# Fitting a minibinder to a bacterial HEAT repeat protein

The site on this bacterial HEAT repeat domain-containing protein posed a problem of mixed chemistry. Its helices and loops placed alanine, valine, isoleucine and aromatic side chains beside amides and charged groups. A binder had to cover the nonpolar surface while leaving the polar groups with either a partner or access to water.

Target sequence, possibly one domain of the protein: MTATQLLQAVGPELRDEIITYIQTQERAAYRVVIQNLSAARRLRPVFVQKKTKAEQAVWVADQLKLKSSEDITAQLLQIWLIKGQQEMLVTFLDAVGIEHDGKGEVQDLPEEIEEDKADAGVAALMEKFPAKKVALYLFMFQLQKPDGWDGLKKAIEKNPELKLEVA

The starting design was an 81-residue minibinder that met the target mainly through its third and fourth helices.

Starting sequence: SFVEYLEEEFKNRENLREVVEEFKEFLKRRPIEDPDELFFQFFYFLNMRLFREGSLSEEEAREGRRIVRRYFRFFFFRRRQ

Predicted complex (target, then binder):
């Protein structure tokens, strides 16, 4: 599943939360995202920048679901997860037993994890966070590390609530 | 560093190398410390060459984006100092 597919599959409420986070908490990056999306549409950025914040969010949401926006969408999701959802990152790392700096940054990421540790990590996330956020987090990690952590893939498959479908 | 990575990866790709040189000149005037802004700013240089100037092909821009994504891959779980 691609990043643009993930953003569509999580639904409009979570999508809007993510876009609003970037728009308000990552203003410098957001400005350049507008420039990128405008260039791809052959629009001057001022056309978008004149819109209200709410109107910009609608326009951005429409652009981020396009296949051509995959890399932009993936990076935005990564920013939101790492900076805006640090509690999920810390919760997962603690449950799996991976040492980190208290903010989810790790010195040595293992090449694999045992299936029972992955099960504990998924269970801890499901206990504390909505299933759609947990699914987005776990599938984004798999997009970033496709060759690793078969135990995590199996743990995700054991949890039908984590299945996402593009409507 | 990101710039040094791009210089090495693009050294044999004339049009992409030129984008890196433009990016280096831009950073002299406006240094960027935020990795996320740095990512999008270089992407903007690629997109301007592809869509506005026409000085990158779609294939060259796709390769450039792939190489940039590789540098930022696995960001979630790596130590940042």
């Amino acid at each position: 599943m691609t990043a643009t597919q993930l953003l569509q599959a999580v639904g409009p409420e979570l999508r809007d939360e993510i876009i609003t986070y970037i728009q308000t908490q990552e203003r410098a990056a957001y400005r350049v995202v507008i420039q990128n999306l405008s260039a791809a549409r052959r629009l001057r950025p001022v056309f978008v920048q004149k819109k209200t914040k709410a109107e910009q969010a609608v326009w951005v949401a429409d652009q981020l679901k396009l296949k051509s926006s995959e890399d932009i969408t993936a990076q935005l999701l990564q920013i939101w997860l790492i900076k805006g959802q640090q509690e999920m990152l810390v919760t997962f790392l603690d449950a799996v037993g991976i040492e980190h700096d208290g903010k989810g940054e790790v010195q040595d990421l293992p090449e694999e994890i045992e299936e029972d540790k992955a099960d504990a990590g998924v269970a801890a996330l499901m206990e504390k966070f909505p299933a759609k956020k947990v699914a987005l987090y776990l599938f984004m990690f798999q997009l970033q590390k496709p060759d690793g952590w078969d135990g995590l893939k199996k743990a995700i498959e054991k949890n039908p609530e984590l299945k996402l479908e593009v409507a | 560093s990101f710039v040094e990575y791009l210089e090495e990866e693009f050294k044999n790709r004339e049009n992409l190398r030129e984008v890196v040189e433009e990016f280096k000149e831009f950073l002299k005037r406006r240094p960027i410390e935020d990795p996320d802004e740095l990512f999008f700013q270089f992407f903007y240089f690629l997109n301007m060459r592809l869509f506005r100037e026409g000085s990158l092909s779609e294939e060259e821009a796709r390769e450039g984006r792939r190489i940039v994504r590789r540098y930022f891959r696995f960001f979630f779980f790596r130590r940042r100092q």

All structures and binding effects described here were computed, and none should be taken as an experimental finding. Each variant was made from, and compared with, the current lead, meaning the best design up to that point.

## 1. Y44N+F76Y

Predicted affinity fell with Y44N+F76Y. On binder helix 3, Y44 had rested against target Q35 and N36, whereas asparagine kept only the backbone hydrogen bond to N36. On helix 4, F76 had sat among target Q78, L81, Y137, M140 and F141, but tyrosine lay against V106 and L109 instead. Its hydroxyl may have suited the largely nonpolar patch poorly, although lost packing at position 44 could also explain the result. The starting design remained the current lead.

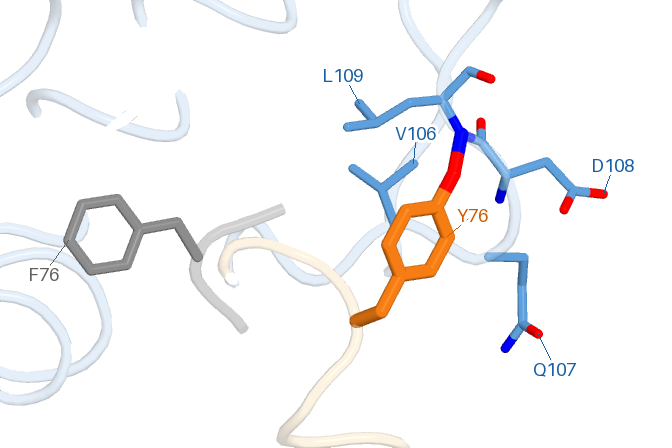
F76Y near target V106 and L109, with the old binder laid onto the new pose, the old side chain gray, the new one orange and target residues blue. The close-ups each come from a single predicted structure, whose polar contacts are dashed; the discussion ignores those that don't recur across predictions.

## 2. F43K+R80H

With F43K+R80H, computed binding went down sharply. F43 on binder helix 3 had covered target D71 and I72, and lysine exchanged that packing for a salt bridge to D71. In the binder's tail, R80 had only grazed target E105, and histidine made no lasting contact. The missing ring seemed the likelier cause, since an exposed ion pair often repays little of the cost of uncovering nonpolar surface. Neither change was kept.

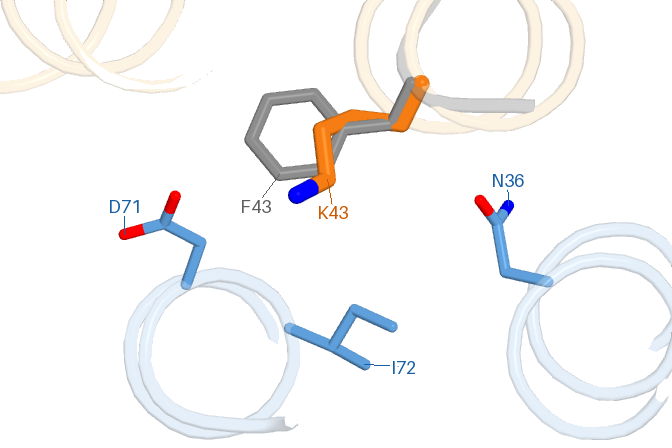
F43K beside target N36, D71 and I72.

## 3. D36V+R69S

D36V+R69S was expected to be a weaker binder and was set aside. On binder helix 3, valine retained contact with target I79, added A29 and removed a negative charge near E26, but gave up the salt bridge to K83. On helix 4, serine lost both the salt bridge to target D71 and the hydrogen bond to Q75. Binder D34 also parted from target K83. Together, these polar losses probably outweighed the added packing.

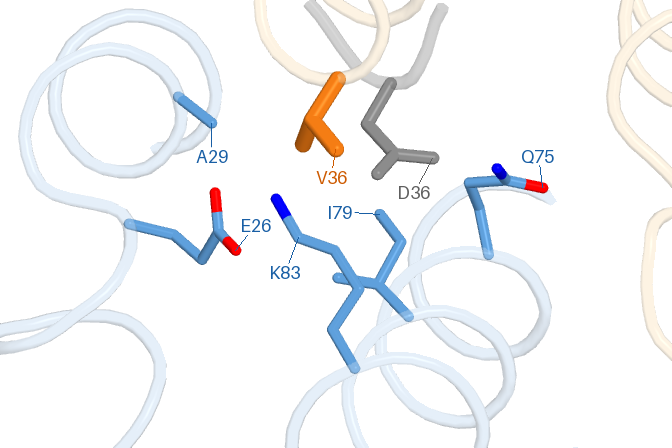
D36V among target E26, A29, I79 and K83.

## 4. R65N+F77L

Predicted affinity decreased with R65N+F77L, two changes on binder helix 4. Asparagine could not replace the salt bridge from R65 to target D71. F77 had nestled against target L93, L109 and F141, while leucine merely brushed Q144. Either the lost charge or the lost ring could have been responsible, and the current lead stood.

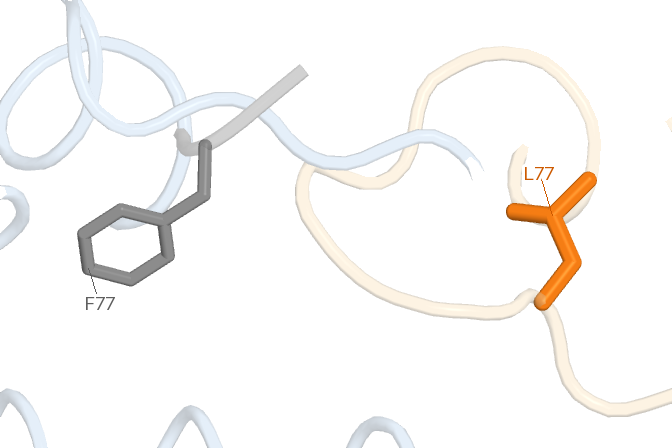
F77L, with the old binder laid onto the new pose and no target residue near enough to be drawn.

## 5. R69K+F72M

R69K+F72M produced a large fall in predicted affinity and was dropped. On binder helix 4, lysine preserved the salt bridge to target D71 but lost arginine's packing there and its hydrogen bond to Q75. Nearby, methionine settled against target Q75, which F72 had only skimmed. Charge alone may have been insufficient at position 69, where arginine's flat guanidinium group offered more surface and more hydrogen-bonding options.

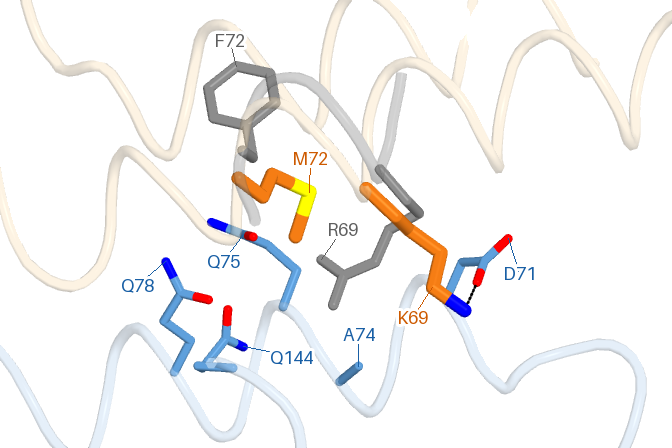
R69K+F72M with target D71, Q75, Q78 and Q144.

## 6. E37N+R79K

Computed binding went down for E37N+R79K, leaving the current lead in place. Before and after, position 37 on binder helix 3 made only glancing contact around target A28, as did tail position 79 with target E105, V106 and Q107. Binder F40 lost its contact with target L76, but the contacts offered no clear explanation.

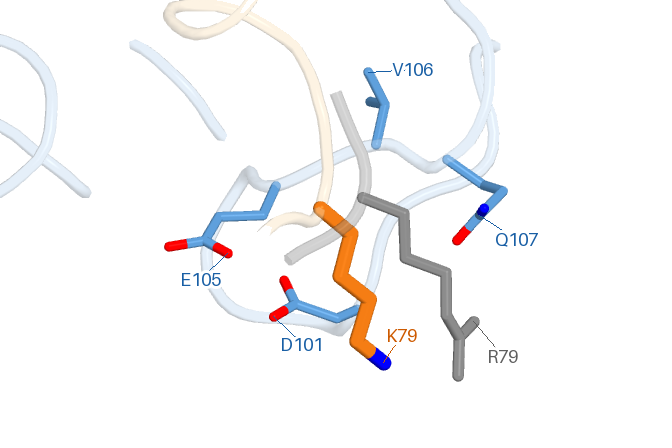
R79K near target E105, V106 and Q107.

## 7. F40L+F72M

Predicted affinity rose with F40L+F72M, which became the current lead. On binder helix 3, leucine kept the packing against target A29, V32, V33 and Q75 and the backbone hydrogen bond to N36, while giving up I72, L76 and I79. Binder M72 again lay against target Q75. Elsewhere, binder Y44 reached target A39, and binder F77 formed a backbone-to-backbone hydrogen bond with target V106.

The smaller leucine may have let the helix seat more comfortably. Because F72M also appeared in variant 5, the contrast suggested that its partner change mattered greatly, though methionine's own effect was never isolated.

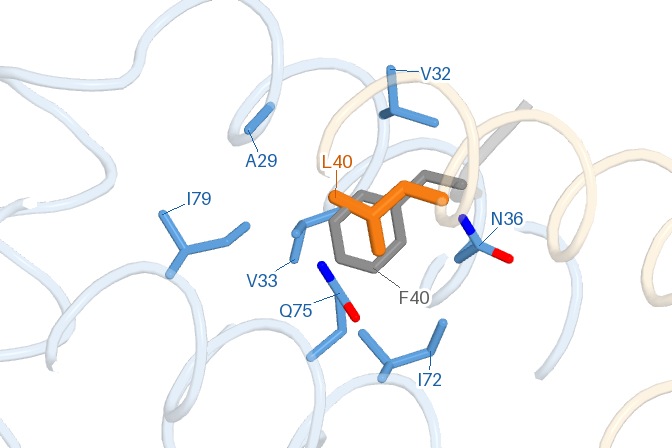
F40L among target A29, V32, V33, N36 and Q75.

## 8. Y44N+N47H

Y44N+N47H was expected to be a much weaker binder and was not kept. On binder helix 3, N44 hydrogen-bonded to target Q35 but lost tyrosine's packing across Q35, N36 and A39. One turn along, histidine maintained the hydrogen bond to target N36 and added contact with I72. As in variant 1, asparagine may have been too short at position 44, although a bulkier residue at 47 could also have carried a cost.

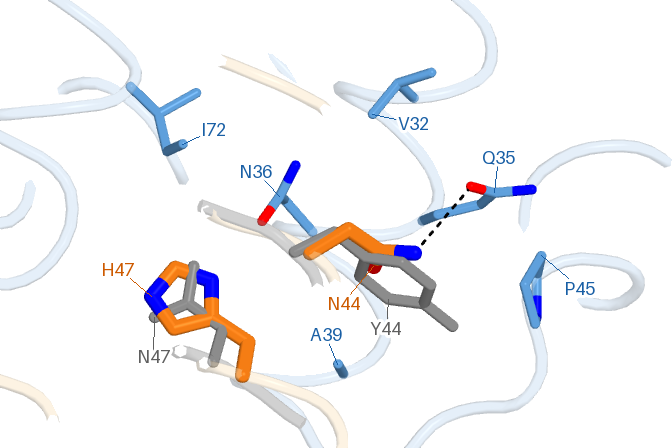
Y44N+N47H facing target Q35, N36, A39 and I72.

## 9. N47D+F74T

With N47D+F74T, predicted affinity decreased steeply, and the variant was discarded. N47 on binder helix 3 had hydrogen-bonded to target N36, whereas aspartate hardly engaged N36 or A39. Position 74 on helix 4 had no stable target contact in either form. An unpaired charge at the interface was a plausible cause, but threonine could also have unsettled the binder's own helix.

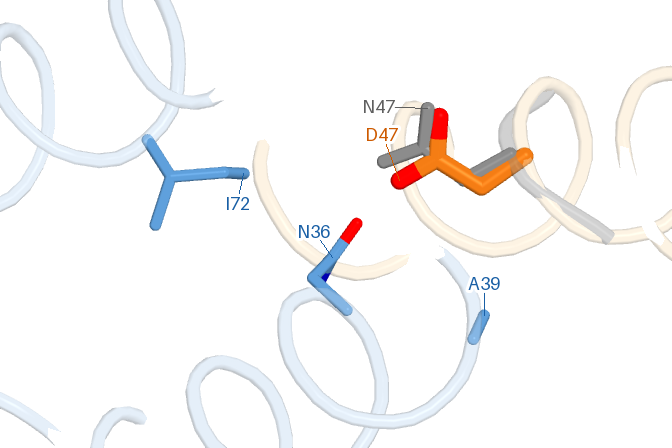
N47D near target N36, A39 and I72.

## 10. Y44R+E53D

Y44R+E53D left computed binding about the same, so the current lead was retained. On binder helix 3, arginine lost tyrosine's packing on target N36 and A39, but lay along Q35 and hydrogen-bonded to it. Position 53, on the same helix, had no persistent target contact before or after. A long side chain apparently could stand in for the ring at position 44.

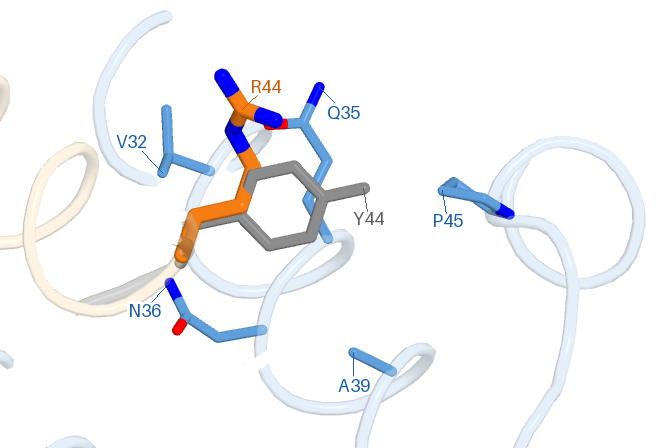
Y44R beside target Q35, N36 and A39.

## 11. Q41K+F43Y

Predicted affinity increased with Q41K+F43Y, and both helix 3 changes joined the current lead. Lysine kept glutamine's contact with target V32 and added a hydrogen bond to Q35. Tyrosine preserved the aromatic packing on target D71 and I72 that variant 2 had lost. Farther away, binder R79 gained a hydrogen bond to the backbone of target G104. The new polar contacts may have helped, but neither change could be credited alone.

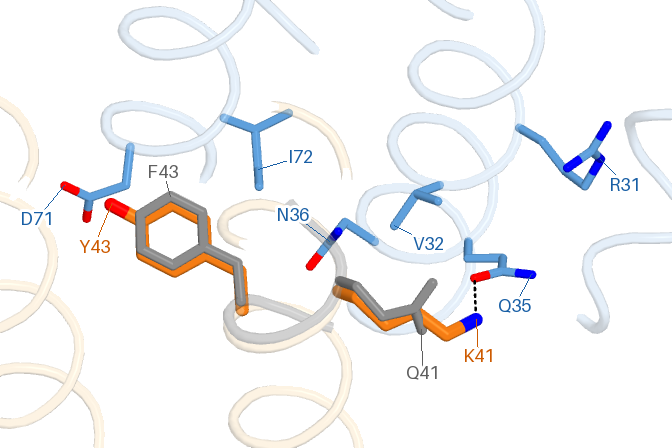
Q41K+F43Y with target V32, Q35, D71 and I72.

## 12. E37V+N47T

For E37V+N47T, predicted affinity was essentially unchanged, and the pair was not adopted. On binder helix 3, valine rested on target A28 and A29, where glutamate had made little contact. Threonine traded the hydrogen bond to target N36 for packing against A39. Added nonpolar contact may have offset that bond, suggesting that its loss alone did not account for variant 9.

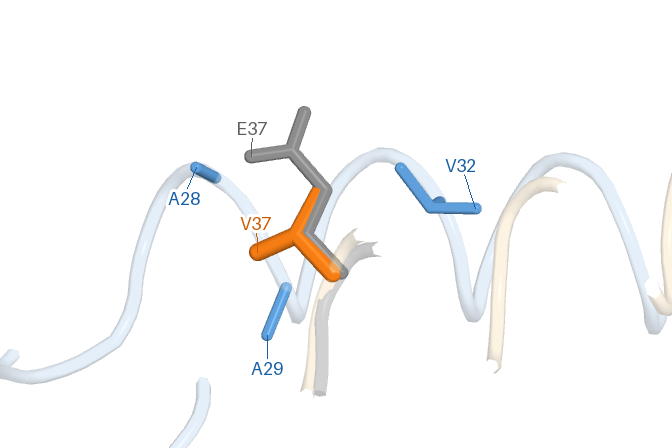
E37V next to target A28, A29 and V32.

## 13. D36H+N47T

D36H+N47T was expected to be a weaker binder than the current lead, which stayed. On binder helix 3, histidine touched target I79 and K83 but lacked aspartate's salt bridge to K83 and hydrogen bond to Q75. T47 again exchanged target N36 for A39. Together with variant 3, this hinted that the acid at position 36 was useful, though N47T might also have been costly without E37V.

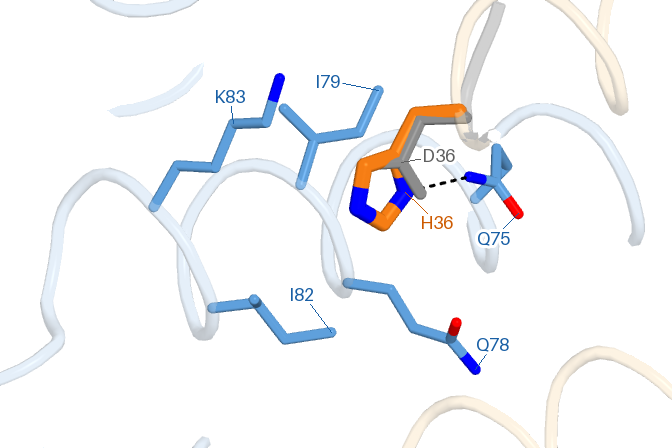
D36H among target Q75, I79 and K83.

## 14. E37V+F51K

Computed binding went down with E37V+F51K, and neither change was carried forward. Binder V37 made the same contacts as in variant 12. Farther along helix 3, F51 had covered target A39 and A40 and made a backbone hydrogen bond to R42. Lysine lost these contacts and brought a positive charge close to that arginine, making position 51 the more probable source of the decrease.

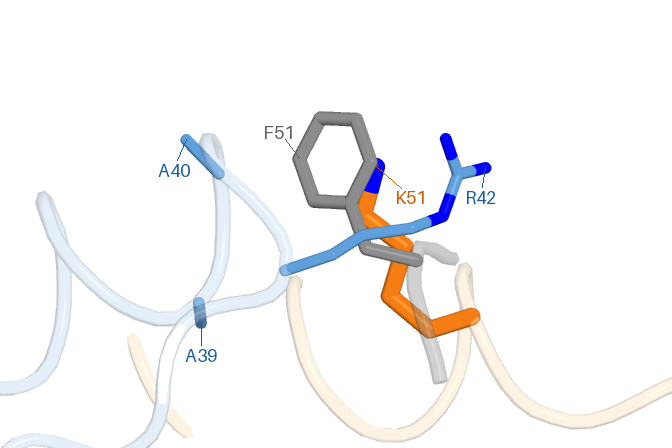
F51K near target A39, A40 and R42.

## 15. F39Y+R69M

Predicted affinity fell with F39Y+R69M, so the current lead was kept. On binder helix 3, F39 had leaned on target Q75, which tyrosine scarcely reached. On helix 4, methionine lost the salt bridge to target D71 and only grazed Q144. Every replacement of R69 had thus accompanied a predicted loss, although always alongside a second change.

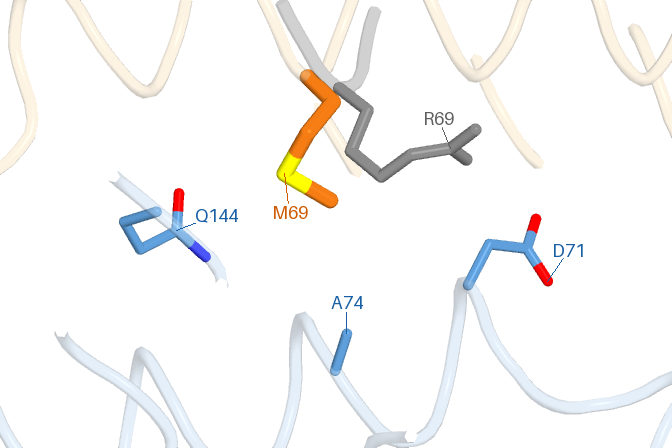
R69M with target D71, A74 and Q144.

## The final design

The best design was variant 11, which carried F40L+Q41K+F43Y+F72M relative to the start. It was expected to be a much stronger binder than the starting design, and its interface was predicted with confidence.

Final sequence: SFVEYLEEEFKNRENLREVVEEFKEFLKRRPIEDPDELFLKFYYFLNMRLFREGSLSEEEAREGRRIVRRYMRFFFFRRRQ

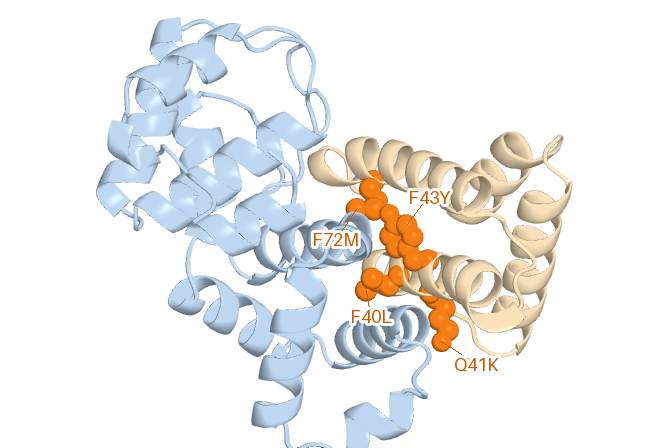
The whole final complex, with the target pale blue, the binder pale orange and the side chains that differ from the start as orange spheres.

## What this target wanted from a binder

Because changes came in pairs, preferences at single positions remained inferences. On binder helix 3, the predictions favored leucine at 40 against target A29, V32 and V33, an aromatic ring at 43 over target D71 and I72, and phenylalanine at 51 over target A39 and A40. Lysine at 41 and tyrosine or arginine at 44 suited target Q35, while a small neutral residue suited position 47.

On helix 4, the favored design placed methionine at 72 against target Q75 and phenylalanines at 76 and 77 around target F141, with the tail hydrogen-bonding to the target loop from K103 to Q107. Complementary charges completed the interface, with binder D36 facing target K83 and binder R65 and R69 facing target D71.

The predictions disfavored variants that put lysine in place of the rings at 43 or 51, shortened 44 to asparagine, placed an acid at 47, altered the phenylalanines at 39, 76 or 77, or replaced the salt-bridging residues at 36, 65 or 69.